# Reading a minibinder interface on CheX, edit by edit

The binder covers a largely helical surface of the chemotaxis protein CheX from a Planctomycetaceae bacterium, where a hydrophobic patch sits beside a run of acidic side chains. All structures and binding outcomes here come from calculation, and none has been checked by experiment.

Target sequence: MTIDTSTMRQIISNVFDEMLGMPTAPLPDPCDDIVCERIVAAIRITGALDKQVVVEAPSQAAISIAETMFACSADELTEEEILDAVGEVVNMIGGNVKGMFEGDSKLSLPDVSEDNGPLNPPAGSEQAVTLVSGQPVLVWWQDLCAASV

Starting binder, 72 residues: MRVRIYEGPKVIIVELEVDGKVEVSILELSDDSWFVRKLAKKIRELAAKPEPSAEQIEKIIELMKRLVEFYQ

The two are predicted to dock like this:
């Protein structure tokens, strides 16, 4: 089962615009390698769907997301809280994906880490880049290969 | 204003007192409610500060609304 890119863009906009009140604008593809410190949050959807969804948010976007979720300015946030906020974003995206498709599926807990290397989504993954408060946030997703091999 | 938060394994209880009026919210936790504890921790930290400003009190009220609105 494939998640259409336009559908994922609508899910991303729903999470940021509707649920968090953070304005978004879509980008066609990541055109520039925006090499920056970023937070990487991954979630797995298993069962009727068999997908991984990953959010890669530049540190500036991650701070803005955390400011929104915790109703605090950046100087009142811990590093853990910033990571947790991006984890909740991927959890919200995963929940919206799960809810839009038929069948029983389960979400994993988010796995959140920092990365400061070049963006390198897996070959064959599908991608959407969205401007969140002027910062490019990458979401990519792919099939889990649990049934192959 | 006074805030009290009671955390259990399957429930969070939030008490808010403003101008002598007490409001109690009971939030049942599920496996999908992992972020709720992060918000509750933040509320407790903000409420523990001595001499909170009016701005800090408004932040606590806003976080409590998010707990109820997003996770009930």
């Amino acid at each position: 089962m494939t998640i259409d890119t336009s559908t994922m863009r609508q899910i991303i906009s729903n999470v940021f615009d509707e649920m968090l009140g953070m304005p978004t604008a879509p980008l066609p593809d990541p055109c520039d390698d925006i090499v920056c410190e970023r937070i990487v949050a991954a979630i797995r959807i298993t069962g009727a769907l068999d997908k991984q969804v990953v959010v890669e948010a530049p540190s500036q976007a991650a701070i803005s997301i955390a400011e929104t979720m915790f109703a605090c300015s950046a100087d009142e946030l811990t590093e853990e809280e910033i990571l947790d906020a991006v984890g909740e974003v991927v959890n919200m995206i995963g929940g919206n994906v799960k809810g839009m498709f038929e069948g029983d599926s389960k979400l994993s807990l988010p796995d959140v880490s920092e990365d400061n290397g070049p963006l390198n989504p897996p070959a064959g993954s599908e991608q959407a880049v969205t401007l969140v408060s002027g910062q490019p946030v990458l979401v990519w997703w792919q099939d889990l290969c649990a049934a192959s091999v | 204003m006074r805030v009290r938060i009671y955390e259990g394994p399957k429930v969070i209880i939030v008490e808010l007192e403003v101008d002598g009026k007490v409001e109690v919210s009971i939030l049942e936790l599920s496996d999908d409610s992992w972020f709720v504890r992060k918000l509750a921790k933040k509320i407790r930290e903000l409420a523990a500060k001595p001499e909170p400003s009016a701005e800090q009190i408004e932040k606590i009220i806003e976080l409590m609304k998010r707990l109820v609105e997003f996770y009930q």

The target's M69 and F70 form the greasy patch, while its E76, E80, E81, D84 and E88 supply negative charge. The binder faces them with two helices. Each mutant is compared with the template, meaning the best design so far, and edits always refer to binder residues.

## 1. L39T

Predicted binding is much weaker with L39T. In the template, L39 on the first helix rests against target F70, whereas the mutant has no reliable docked arrangement. Threonine is shorter, more polar and less comfortable in a helix, so it probably covers that ring poorly.

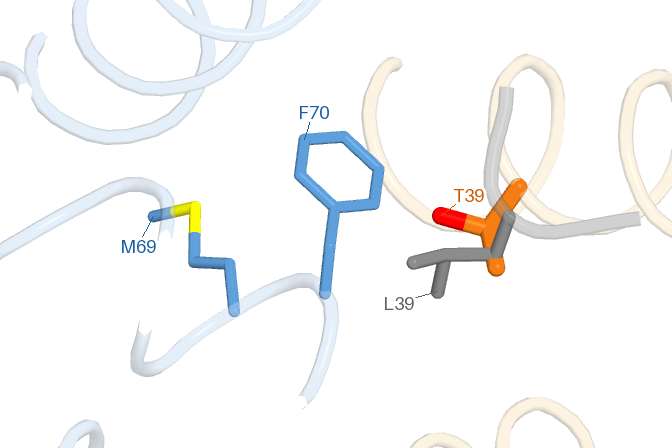
L39T near target M69 and F70, with the old side chain gray, the new one orange and target residues blue. Throughout, dashed lines are the polar contacts of just the one model drawn; some don't hold up in repeat predictions, and the text doesn't count them.

## 2. Y6F+R66K

Y6F+R66K leaves predicted binding about the same, and the template stays. Position 6, on the first strand, has no lasting target contact with either ring. On the second helix, K66 keeps arginine's hydrogen bond to the backbone of target T68 and also touches target A71.

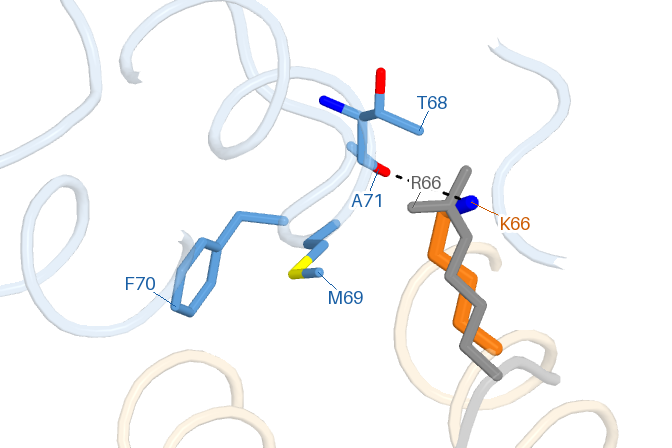
R66K beside target T68, M69, F70 and A71.

## 3. W34N+F35R

The calculation strongly disfavors W34N+F35R. On the first helix, W34 normally lies across target D84, G87, E88, L109 and P110, while F35 meets target M69, F70, D84, A85 and E88. With both rings replaced, the binder finds no convincing placement. Lost nonpolar surface is a likely cause, though neither edit can be blamed individually.

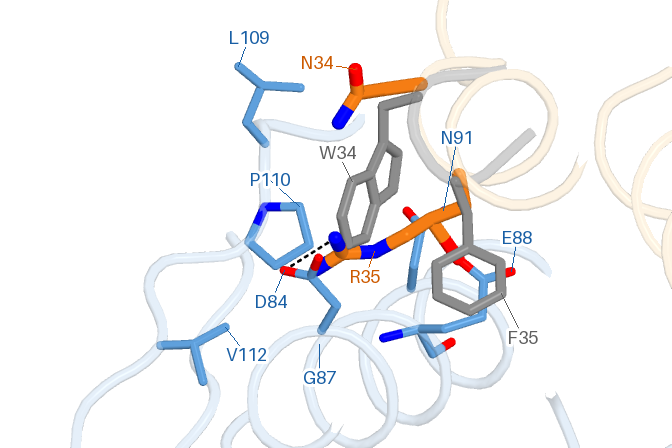
W34N+F35R near target D84, G87, E88, L109 and P110.

## 4. E45V

E45V makes no real difference to predicted binding and is not kept. E45, on the first helix, sits near the like charge of target E81, and valine makes no steady contact. Removing that apparent repulsion gains nothing, perhaps because solvent already screens it.

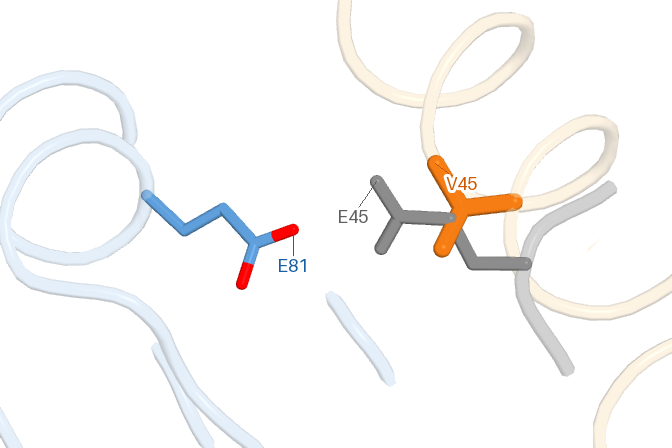
E45V near target E81.

## 5. F35R+L63H

The F35R+L63H mutant is predicted to bind more weakly. F35 and the second helix's L63 both touch target F70 in the template, but the mutant's placement is uncertain. Polar groups plausibly suit this greasy patch poorly, although the two edits cannot be separated.

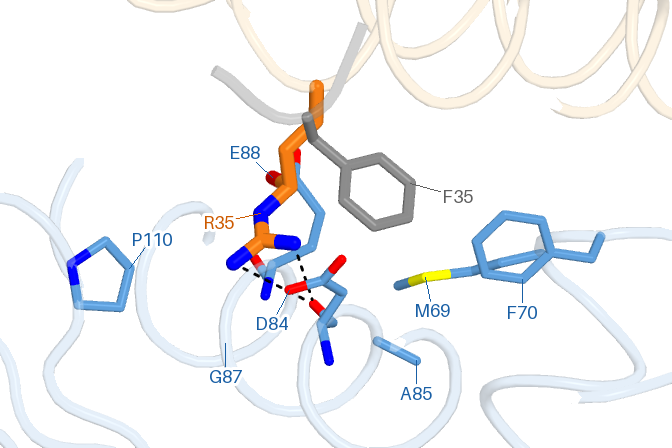
F35R near target M69, F70, D84, A85 and E88.

## 6. F35L

Predicted binding is much stronger with F35L, which becomes the template. Leucine keeps contact with target D84 and E88 but gives up M69, F70 and A85, so local packing does not explain the gain.

Elsewhere, binder K49 replaces K59 as the salt-bridge partner of target E76, and binder Q56 hydrogen-bonds to target E76 and the backbone of A71. Binder W34 and E62 lose target L109 and A71, respectively. Together these changes suggest that the binder settles a little differently.

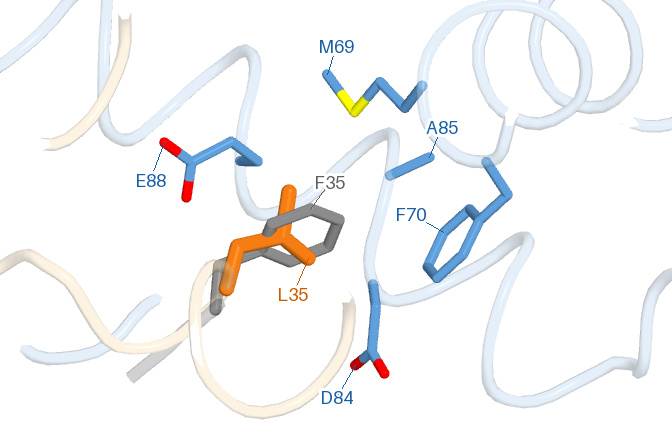
F35L beside target M69, F70, D84, A85 and E88.

## 7. L67R

L67R is disfavored by the calculation. L67, on the second helix, nestles against target E88 and M92, while arginine only grazes these and target L20. Binder I60 and Y71 also lose packing, though K42 reaches target C72. A nearby glutamate is no guarantee of a salt bridge, and leucine's nonpolar fit seems more useful here.

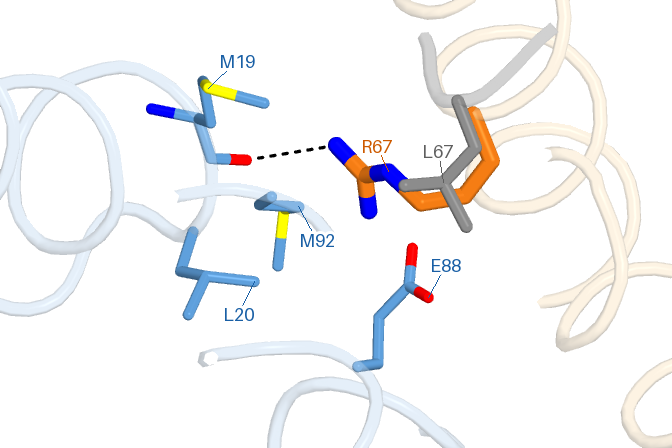
L67R among target M19, L20, E88 and M92.

## 8. L63F

The L63F mutant is predicted to bind much more tightly and becomes the template, carrying F35L with it. Leucine at 63 now touches only target M69, whereas phenylalanine spans M69 and L20. The larger ring probably fills hydrophobic space between these two target helices. Binder L46 also gains target C72, while binder F70 loses target G95.

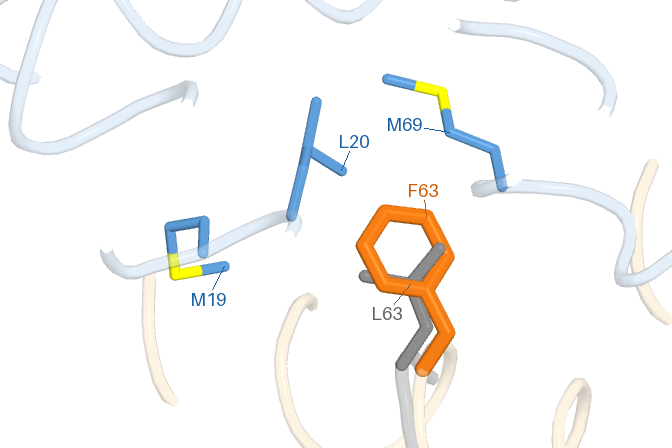
L63F beside target M19, L20 and M69.

## 9. L35K+L46V

L35K+L46V makes predicted binding much weaker. K35 still touches target E88, but trades packing against target D84 for a hydrogen bond to its backbone. Farther along the first helix, the shorter V46 loses leucine's contact with target C72.

Binder D32 also loses its backbone hydrogen bond to target N91, and W34 and K38 lose some packing. A new bond from binder Q56 to the backbone of target F70 apparently cannot compensate. Either edit could be responsible.

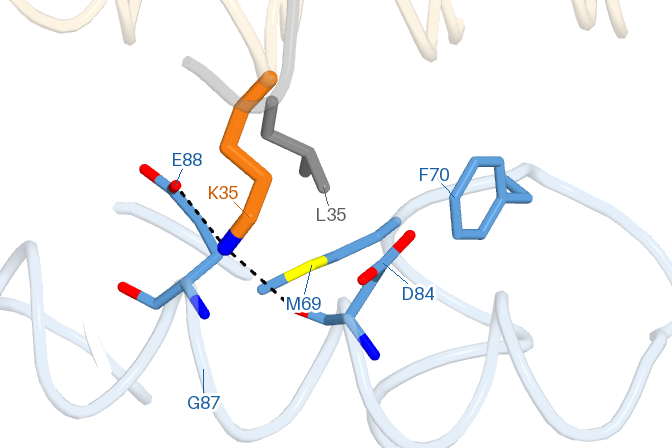
L35K near target M69, F70, D84 and E88.

## 10. K38I+F70I

K38I+F70I is strongly disfavored by the calculation. On the first helix, I38 touches target F70 and D84 but cannot make lysine's salt bridges to target E80 and D84. On the second, binder I70 keeps target M19 and M92 but loses N96. Binder W34 gains packing, while Y71 loses it against target E88. The cost could come from the missing charge, the missing ring or both.

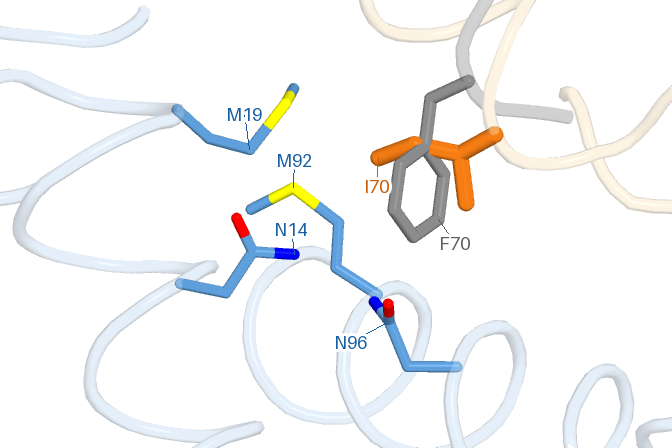
Binder F70I beside target N14, M19, M92 and N96.

## 11. K49R

Predicted binding is essentially unchanged by K49R, so lysine stays. K49, in the loop after the first helix, forms a salt bridge with target E76, which arginine only brushes. That charge pair therefore seems to contribute little.

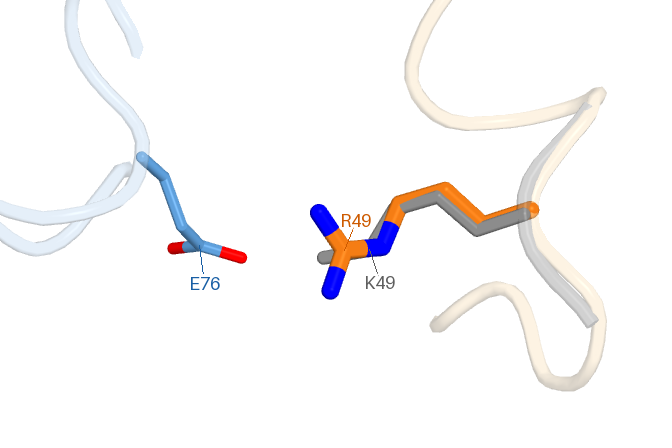
K49R near target E76.

## 12. R66K

Alone, R66K is neutral in the calculation and is not adopted. In this template, R66 hydrogen-bonds to the backbone of target E18 and M19 and leans on M19. Lysine loses the packing but keeps the bonds, suggesting that either long donor will serve.

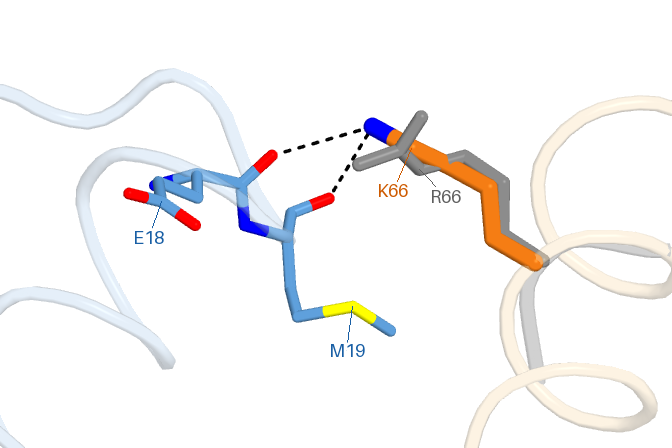
R66K beside target E18 and M19.

## 13. F70S

The binder's F70S mutant is predicted to bind more weakly. Its phenylalanine covers target M19, M92 and N96, while serine reaches only M19. Binder Y71 loses packing against target E88 and a hydrogen bond to the backbone of M92, and binder D32 loses target L107, although W34 gains target E88. The broad ring probably both covers the methionines and steadies its neighbor.

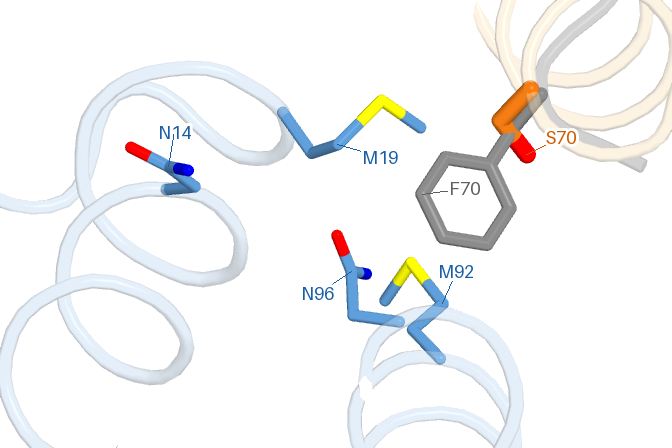
Binder F70S near target N14, M19, M92 and N96.

## 14. K42W

Predicted binding is far weaker with K42W. K42, on the first helix, lays its chain against target F70 and E81, forms a salt bridge with E81 and hydrogen-bonds to the backbone of E76. Tryptophan touches target F70 and C72 and bonds to the F70 backbone, but abandons both glutamates.

Binder L35, L46 and Q56 also lose contacts, while W34 gains target E88. Lysine's flexible stem and charged tip seem better matched to this boundary between greasy and acidic surface.

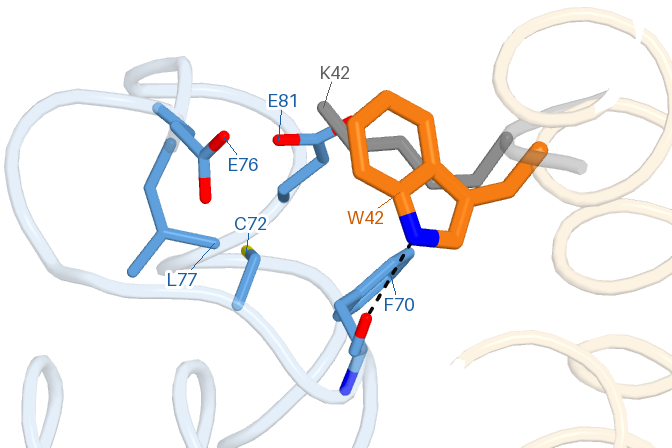
K42W among target F70, C72, E76, L77 and E81.

## 15. R4K

R4K has no appreciable effect on predicted binding, and the template stands. Neither residue makes a lasting target contact from this first-strand position. Binder W34 picks up target L109, with no evident benefit.

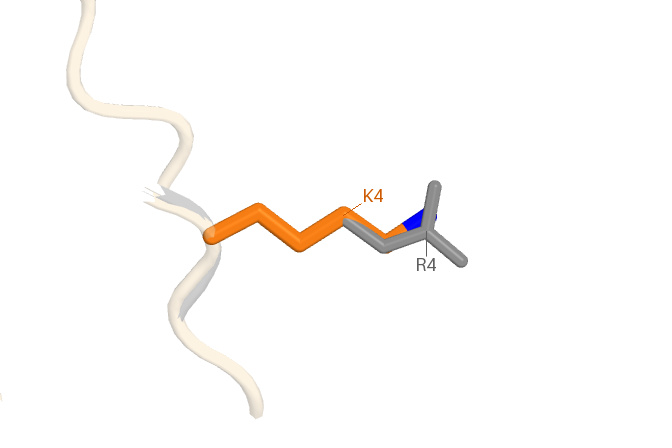
R4K, with no target residue close enough to be drawn.

## 16. L35F+R66K

L35F+R66K is favored by the calculation and becomes the template. The restored F35 adds target M69, F70 and A85 to leucine's D84 and E88, and binder W34 gains target E88, N91 and L109. K66 preserves arginine's contacts with target E18 and M19.

Because R66K alone was neutral on the same template, L35F is the likelier source of the gain. Leucine was favored here before L63F arrived, so the preference at 35 appears to depend on the surrounding design.

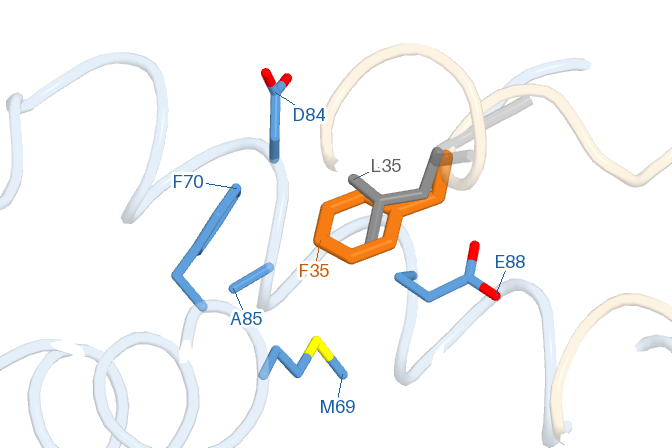
L35F beside target M69, F70, D84, A85 and E88.

## 17. K38D

The K38D mutant is predicted to bind about as tightly as the template and is not kept. Aspartate loses the salt bridges to target E80 and D84 and puts a like charge near D84, while binder Y71 gains target M92. The contacts don't explain this tolerance, but it suggests that those bridges are dispensable here.

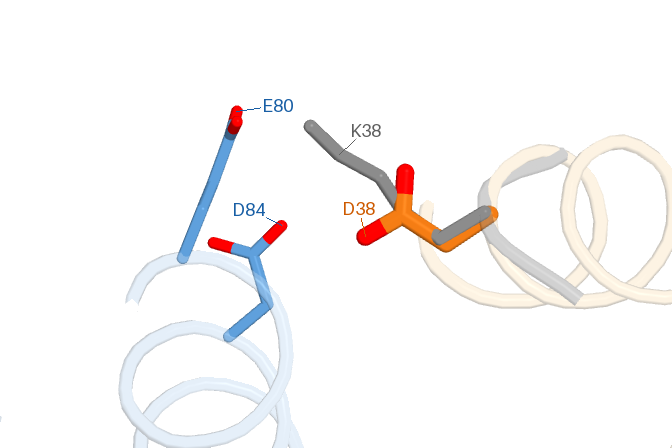
K38D near target E80 and D84.

## What this surface asks of a binder

The best design overall comes from mutant 16 and differs from the start by L63F+R66K. Its modelled interface is confident, and its predicted binding is much stronger than the starting binder's.

Final sequence: MRVRIYEGPKVIIVELEVDGKVEVSILELSDDSWFVRKLAKKIRELAAKPEPSAEQIEKIIEFMKKLVEFYQ

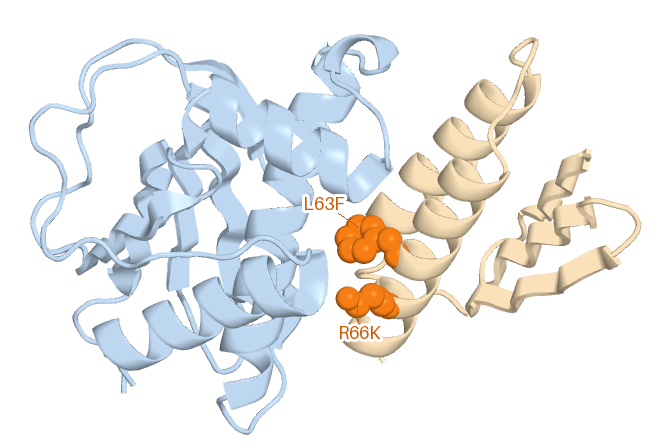
The final complex, with the target pale blue, the binder pale orange and side chains that differ from the start shown as orange spheres.

The predictions favor broad hydrophobic coverage from both binder helices. That means F63 against target L20 and M69, L39 against target F70, L67 against target M92, and binder F70 over target M19 and M92. Position 35 does best with a hydrophobic residue, phenylalanine rather than leucine once F63 is present. W34 also makes broad contact, though it was never edited alone.

Among the charges, the predictions favor keeping binder K42 beside target E81. Lysine and arginine both serve at 66, and the edits tried singly at 4, 38, 45 and 49 matter little.

The calculations argue against small polar residues at binder positions 39 and 70, arginine at 67 and tryptophan at 42. Every mutant with a positive charge at 35 is also disfavored, though always alongside another edit. Acidic as this surface is, the predictions favor filling its hydrophobic patches over adding positive charge.